Target, a DUF302 domain-containing protein from Halomonadaceae: MKRSFLPMAILALTAGAPVLAEPPRTVPSGILHRISQDDVAEVDRRLREAIDRRGLRLMTVIDHAENAAGAGLELPETRTFLFGNPAIGTPMMQCAGSLALDLPQKMVVRTTSEGTRLEWNDPHYLADRHGLGDCELPLDKVAGVLAGLAEEAASS

Starting minibinder, 86 residues: LEETLRKIRQYQDDLVDVILQAQALGEDSLYARAGQAFAPVVQFLKEYRSRPPEEQQRRAEEFRDEIQALLEALQAELAAIKAALQ

Here is the predicted structure of the unmutated complex.
């Protein structure tokens, strides 16, 4: 058995470390974000107020940290807000029924070492995922509404 | 052609604002009107795009006239809803 080639196998691993350090992804993640210096509770309050004031319907909030605690696990504060407006979302689902997998729109609010992170889906990413290209949909406007919610919730 | 698409996008953006405003103000009747306002345009475009490409090209001027009339009606409807929301 050739132990003298064990370094070459290791060298091949280091030279070929293609497993996790391969070239940059060519497909964006579709996740947009914003950072707030305020805690999750304050961002939560502002987001709820902004959703209501802007004519959107808050459908539910999933408290992932509370659910984790109920399972005996720890998770930093993490809440998913599901919200939308049927008059806006229904035409999008009429274009492609599979979009119901990703509607209503949602925003995650979670604690990180950098502050409170707000995350949401880029509507253009969702449009590509579900093949909405042949439909006339107000994707830039919807993107602006979501970004505006995040900006308002993030700032005092 | 390109102008028509720009008008459609412009009216869609206006419609989003009107829908959200009607919802925020609790104007249920205006909300329903706003939600339905774009449907004739959507239905027309869906029918147009479902036709063979050679028919689309052969009848392009007729289709342009029809969509223009629909957009004028949409503009008037959006204006009426906006006025009622004030």
């Amino acid at each position: 058995m050739k132990r003298s080639f064990l370094p070459m196998a290791i060298l091949a691993l280091t030279a070929g470390a293609p497993v996790l350090a391969e070239p940059p992804r060519t497909v964006p993640s579709g996740i947009l974000h914003r950072i707030s210096q305020d805690d999750v509770a304050e961002v939560d309050r502002r987001l709820r107020e902004a959703i209501d004031r802007r004519g959107l319907r808050l459908m539910t909030v999933i408290d992932h940290a509370e659910n984790a605690a109920g399972a005996g696990l720890e998770l930093p504060e993490t809440r998913t807000f599901l919200f939308g407006n049927p008059a806006i979302g229904t035409p999008m689902m009429q274009c492609a029924g599979s979009l119901a997998l990703d509607l209503p729109q949602k925003m995650v609010v979670r604690t990180t070492s950098e502050g409170t992170r707000l995350e949401w889906n880029d509507p253009h990413y969702l449009a590509d995922r579900h093949g909405l290209g042949d439909c006339e949909l107000p994707l830039d406007k919807v993107a602006g509404v979501l970004a505006g919610l995040a900006e308002e919730a993030a700032s005092s | 052609l390109e102008e028509t698409l720009r008008k459609i996008r412009q009216y869609q953006d206006d419609l989003v604002d009107v829908i959200l405003q009607a919802q925020a103000l609790g104007e249920d009747s205006l909300y329903a009107r706003a939600g339905q306002a774009f449907a004739p345009v959507v239905q027309f475009l869906k029918e147009y795009r479902s036709r063979p490409p050679e028919e689309q090209q052969r009848r392009a001027e007729e289709f342009r006239d029809e969509i223009q009339a629909l957009l004028e009606a949409l503009q008037a409807e959006l204006a009426a809803i906006k006025a009622a929301l004030q």

The site on the target comprised the stretch from Asp52 to Arg57, the loop residue Asn85 and the helix following it (Ala87 to Cys95), the loop from Asp134 to Pro138, and the helical Lys141 and Val145. The binder faced it with its first two helices. All structures and binding outcomes were computational predictions, and none was measured.

The first mutant was p.Ile19Val/p.Tyr31His. The binder's Ile19, in helix 1, lay against target Ala87 and Ile88, while Tyr31, in helix 2, hydrogen-bonded to Asn85 and the Ala87 backbone. Predicted affinity was essentially unchanged, and the starting design was retained. Val19 kept the same neighbours and added a backbone hydrogen bond to Asn85, and His31 bonded to Asn85 but no longer to Ala87. The smaller side chains apparently did much the same job.

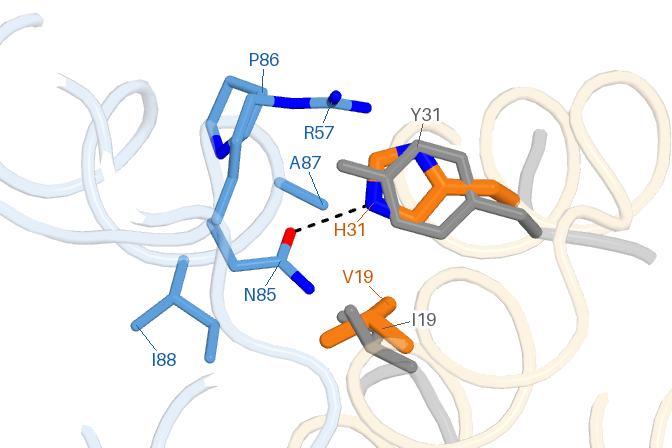
The p.Ile19Val/p.Tyr31His replacements near target Asn85, Ala87 and Ile88, with old side chains gray, new ones orange and target residues blue. Each close-up shows one of several predicted models, with close polar atoms joined by dashes; some don't hold up in repeat predictions, and the text doesn't count them.

In p.Gln12Leu/p.Arg49Leu, two polar binder residues became leucines. Gln12, in helix 1, had hydrogen-bonded to the target's Glu136 backbone and touched Leu137 and Pro138. Arg49, in helix 2, had formed a salt bridge with Glu136 and bonded to the Asp134 backbone. The mutant ranked worse. Leu12 reached only Pro138, and Leu49 merely grazed Asp134. Leucine side chains cannot hydrogen-bond, which probably mattered against this acidic loop.

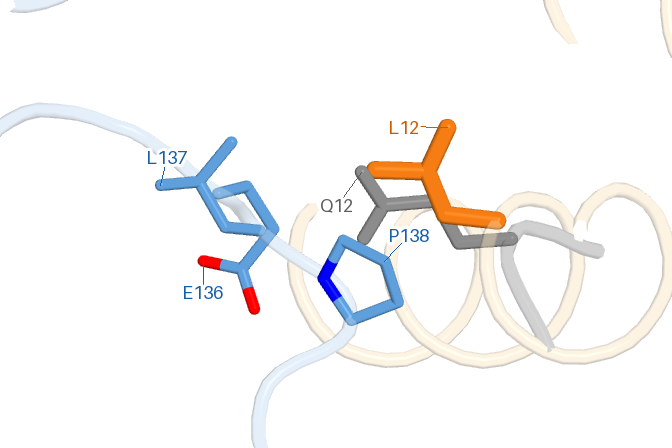
The p.Gln12Leu replacement beside target Glu136, Leu137 and Pro138.

Next came p.Leu20Glu/p.Tyr31His, pairing the histidine with a replacement at the binder's Leu20, which rested in helix 1 against target Leu56, Asn85 and Ile88. Predicted affinity was far lower. His31 still bonded to Asn85, while Glu20 lay against Leu56 and Ile88. As the histidine had been tolerated earlier, the likelier cost was placing a charge among hydrophobic side chains.

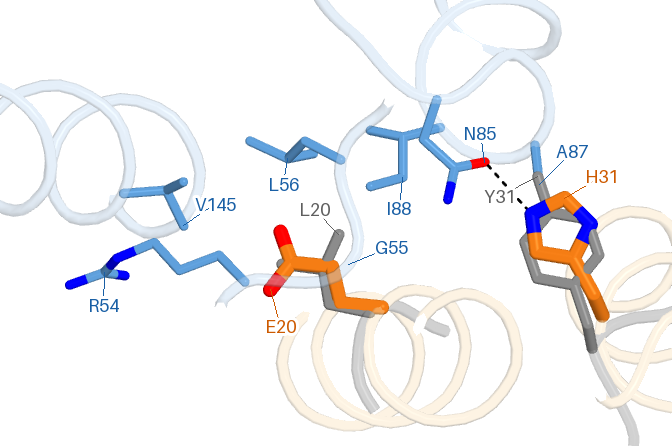
The p.Leu20Glu/p.Tyr31His replacements near target Leu56, Asn85 and Ile88.

The mutant p.Asp13Thr/p.Leu20Ile altered the same leucine along with Asp13, a helix 1 neighbour of target Lys141. It was predicted to bind worse. Thr13 stayed against Lys141, but Ile20 touched only Arg54, and the binder's Gln12 lost its bond to Glu136. Isoleucine branches close to the backbone and may have been the wrong shape to reach Leu56 and Ile88.

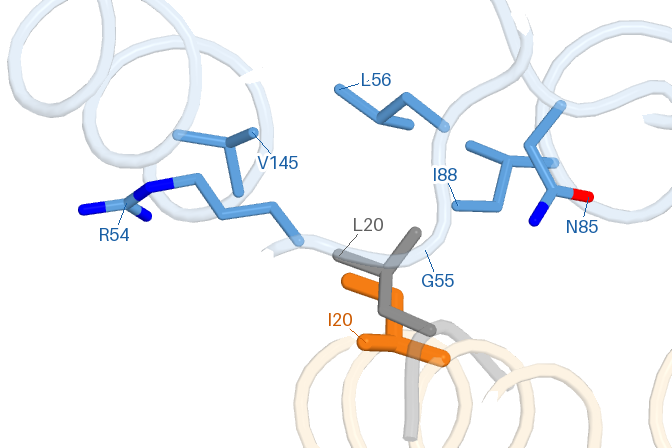
The p.Leu20Ile replacement near target Arg54, Leu56 and Ile88.

With p.Leu20Met/p.Tyr31His, the binder's contacts at Leu56, Ile88 and Asn85 were varied again. This was predicted to strengthen binding, and it became the best design so far. Met20 held Leu56 and Ile88 and extended to Arg54 and Val145, while His31 bonded to Asn85. The mutant differed from the glutamate version only at position 20, suggesting that a flexible, unbranched, nonpolar chain suited this patch.

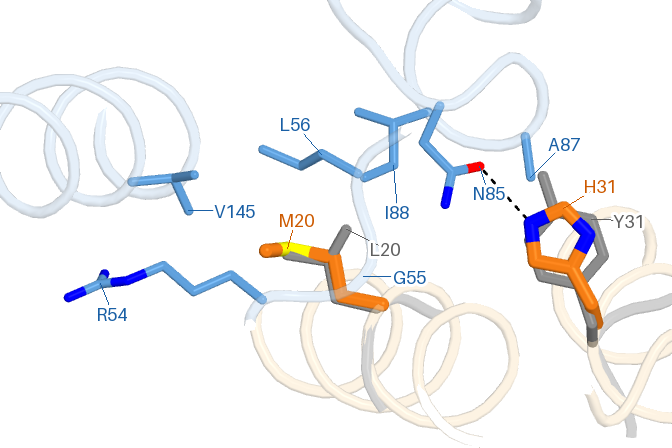
The p.Leu20Met/p.Tyr31His replacements near target Arg54, Leu56, Asn85, Ile88 and Val145.

On that background, p.Gln12Leu/p.Asp13Phe replaced the binder's hydrogen-bond donor to the Glu136 backbone and its aspartate beside Lys141. The result was inferior by the score. Phe13 spread over target Pro138, Asp140 and Lys141, but Leu12 again touched only Pro138. The added nonpolar contact seemingly could not make up for the missing hydrogen bond.

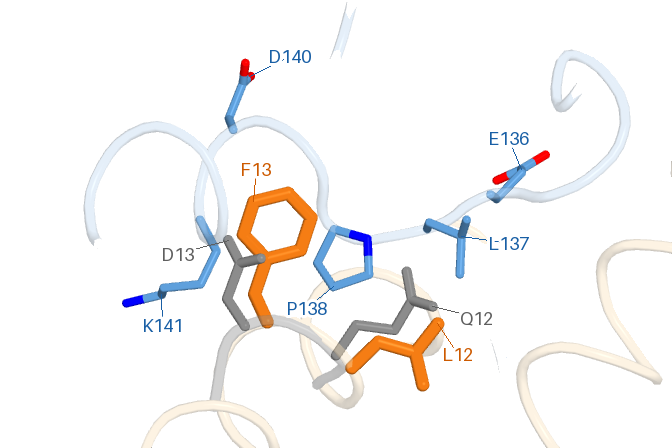
The p.Gln12Leu/p.Asp13Phe replacements near target Glu136, Pro138, Asp140 and Lys141.

The mutant p.Ile8Asn/p.Gln23Asn changed two helix 1 residues: Ile8, against target Glu136, and Gln23, against Gly55. It ranked about level with the best design so far and was not adopted. Asn8 only brushed Glu136, while Asn23 gained a hydrogen bond to the Gly55 backbone. A small loss and a small gain may have cancelled.

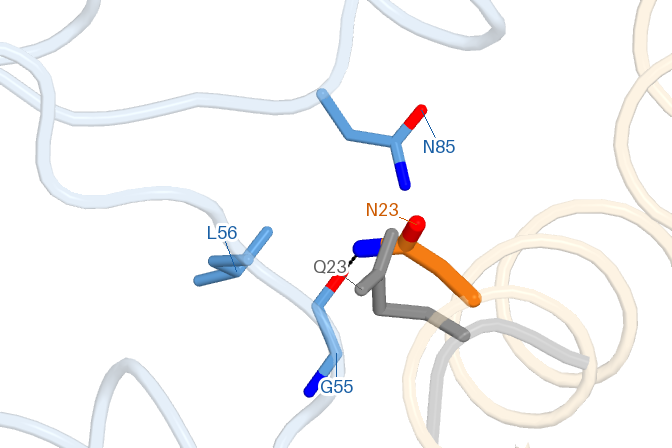
The p.Gln23Asn replacement near target Gly55 and Leu56, with the old binder laid onto the new pose.

In p.Gln23Asp/p.Phe38Trp, the binder's Gly55 contact was replaced together with Phe38, a helix 2 residue then only marginally touching target Glu136. The mutant ranked far worse, and its position on the target could not be modelled reliably. A carboxylate near backbone carbonyls or an oversized ring could have been responsible, but there were no dependable contacts to tell.

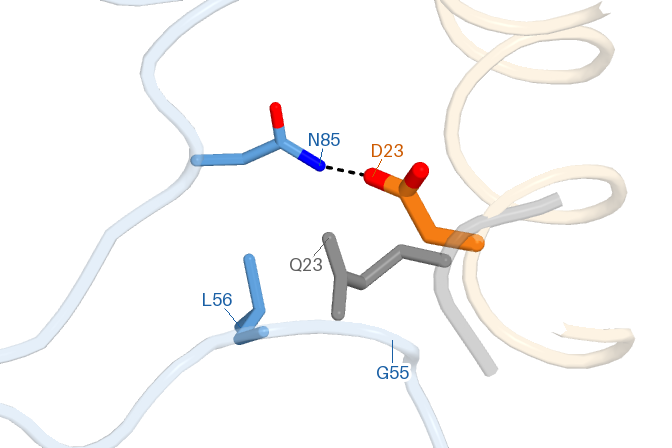
The p.Gln23Asp replacement near target Gly55, Leu56 and Asn85.

Two binder isoleucines became leucines in p.Ile8Leu/p.Ile19Leu, the first lying against target Glu136 and the second against Ala87 and Ile88. Predicted affinity was lower. Both leucines kept those neighbours, and new hydrogen bonds even appeared, from the Leu19 backbone to Asn85 and from Gln23 to the Gly55 and Gly84 backbones. The contacts did not explain the decline.

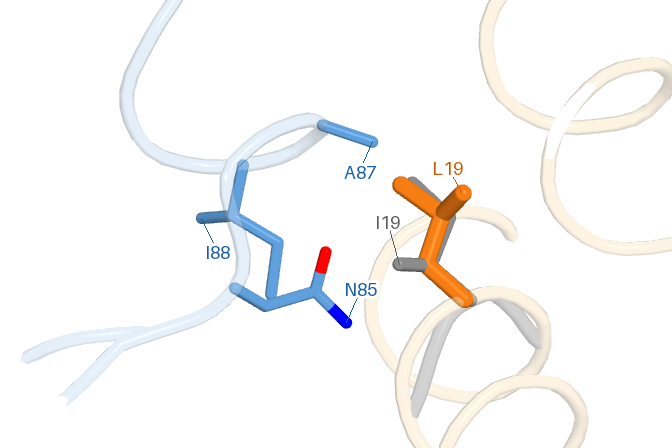
The p.Ile19Leu replacement beside target Asn85, Ala87 and Ile88.

The mutant p.Asp13Thr/p.Asp17Tyr replaced both helix 1 aspartates facing target Lys141. Asp13 had touched the lysine, and Asp17 had formed a salt bridge with it. Binding was predicted to be much weaker, and no trustworthy arrangement of the complex emerged. Thr13 had been compatible with a defined pose before, so suspicion fell on the lost salt bridge or the bulk of Tyr17.

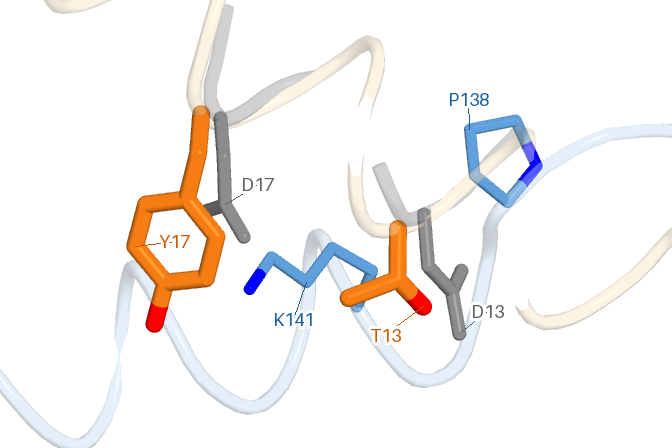
The p.Asp13Thr/p.Asp17Tyr replacements near target Pro138 and Lys141, with the mutant laid onto the earlier design's pose.

In p.Asp13Thr/p.Gln23Tyr, the same threonine was combined with a replacement of the binder's Gln23, which touched only target Gly55. The mutant was superior by the score and became the best design so far. Thr13 remained beside Lys141, and Tyr23 lay along Gly55, Leu56 and Arg57. The broad ring probably helped by covering surface that glutamine had left bare, though the threonine may have contributed.

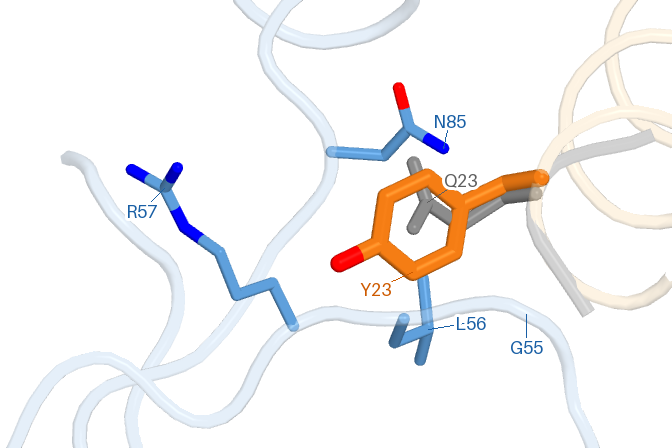
The p.Gln23Tyr replacement beside target Gly55, Leu56 and Arg57.

The mutant p.Tyr23Gln/p.Arg49Lys reverted that tyrosine and changed the binder's Arg49, which touched target Asp134 and formed a salt bridge with Glu136. It was predicted to weaken binding. Lys49 reproduced the arginine's contacts, whereas Gln23 retreated to Gly55 alone. This supported the inference that covering Leu56 and Arg57 was useful.

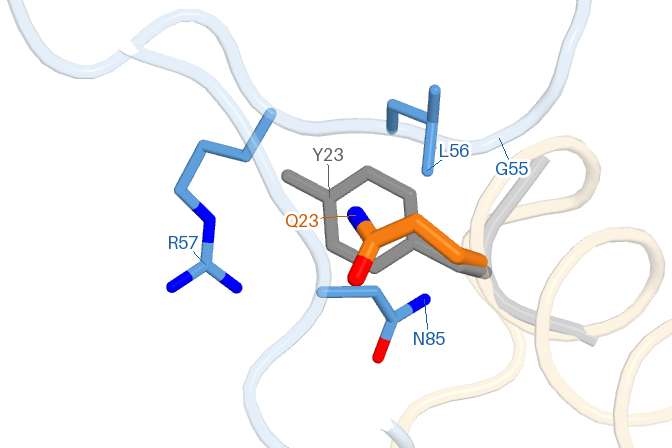
The p.Tyr23Gln replacement beside target Gly55, Leu56 and Arg57.

Next, p.Asp17Gln/p.Tyr23Glu replaced the binder's salt-bridge partner for Lys141 and its ring over Gly55 to Arg57. This ranked far worse, with the binder's placement left uncertain. Either replacement could have been the cause, since earlier mutants that lost Asp17 or carried an acid at position 23 had fared similarly.

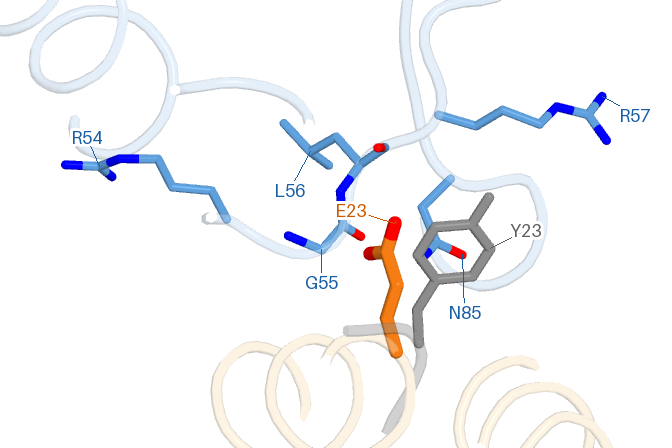
The p.Tyr23Glu replacement near target Gly55, Leu56 and Arg57, with the mutant laid onto the earlier design's pose.

In p.Leu5Arg/p.Gln43Asn, the old binder residues were Leu5, in helix 1 against target Glu136, and Gln43, in helix 2 just grazing Gln94. The mutant was predicted to bind worse. Arg5 hardly reached Glu136 despite their opposite charges, and Asn43 made no consistent contact. The binder's His31 also lost Ala87, and Phe38 lost Pro91 and Pro138, so helix 2 may have sat less snugly.

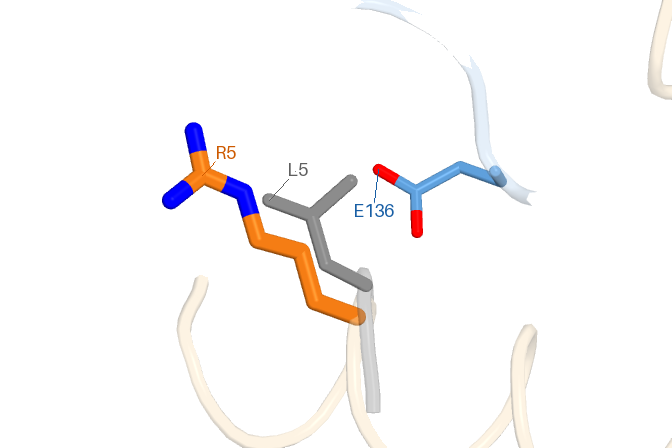
The p.Leu5Arg replacement near target Glu136.

The mutant p.Ile8Asp/p.Gln12Asn changed the binder's Ile8, by now only skimming target Glu136, and Gln12, which bonded to the Glu136 backbone and touched Pro138. Predicted affinity was far lower. Asn12 preserved the glutamine's interactions, but Asp8 brought a negative charge close to Glu136. Repulsion was the likely reason, as neutral asparagine had been tolerated at position 8.

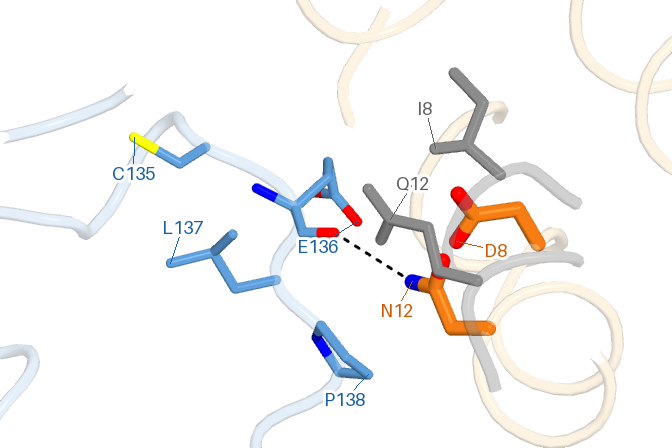
The p.Ile8Asp/p.Gln12Asn replacements near target Glu136 and Pro138.

In p.Pro40Gln/p.Arg49Lys, both replacements fell in the binder's helix 2. Pro40 had no regular contact with the target, while Arg49 touched Asp134 and paired with Glu136. The mutant ranked better and was carried forward. Gln40 also stayed clear of the target, and Lys49 lost the salt bridge and only brushed Asp134, although the binder's Lys46 gained Asp134 and Gln12 regained Leu137. These contacts did not clearly explain the gain. Proline disrupts helical hydrogen bonding, so its removal may have let helix 2 settle better, but that replacement was never tested alone.

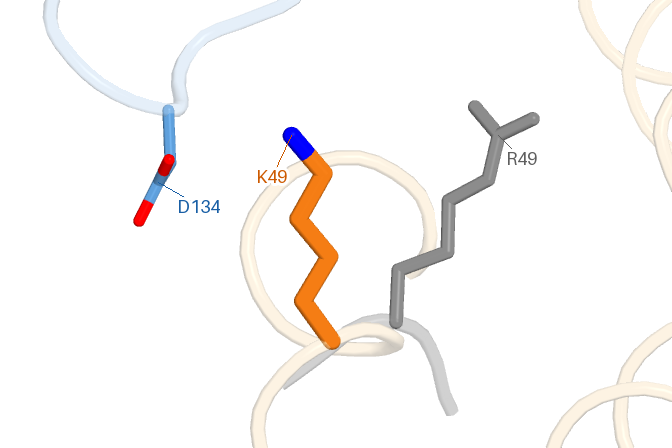
The p.Arg49Lys replacement near target Asp134, with the old binder laid onto the new pose.

That mutant was the best overall. It carried p.Asp13Thr/p.Leu20Met/p.Gln23Tyr/p.Tyr31His/p.Pro40Gln/p.Arg49Lys, ranked far better than the start and had a confidently modelled interface.

Final sequence: LEETLRKIRQYQTDLVDVIMQAYALGEDSLHARAGQAFAQVVQFLKEYKSRPPEEQQRRAEEFRDEIQALLEALQAELAAIKAALQ

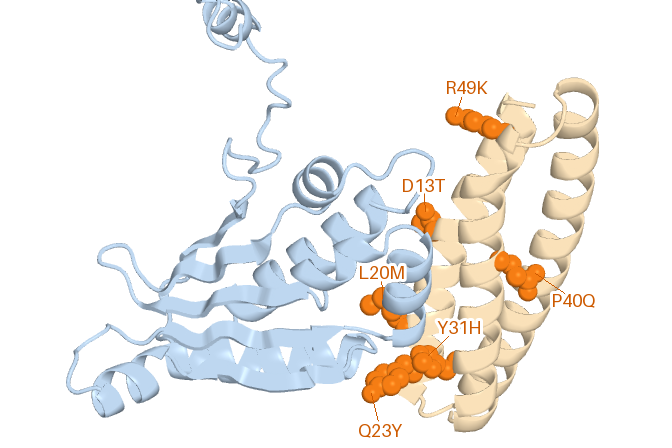
The whole final complex, with the target pale blue, the binder pale orange and side chains that differ from the start as orange spheres.

For this target, the predictions favored a hydrophobic centre flanked by specific polar contacts. In the binder's helix 1, that meant methionine at position 20 reaching target Leu56, Ile88 and Val145, a branched nonpolar residue such as Ile19 against Ala87 and Ile88, and an aromatic ring at 23 over Gly55 to Arg57. They also favored keeping Asp17 paired with Lys141 and Gln12 bonded to the Glu136 backbone.

In helix 2, histidine or tyrosine at 31 bonded to target Asn85, and glutamine at 40 accompanied a predicted gain over proline. In the final model, the binder's Phe38 and Val42 covered the surface around Pro91, Lys46 bonded to the Cys95 backbone, and Arg9 of helix 1 supplied the salt bridge to Glu136.

The predictions disfavored acidic residues at binder positions 8, 20 and 23, isoleucine at 20, leucine at 12 and loss of the aspartate at 17. Because every mutant carried two replacements, most of these preferences remained inferences.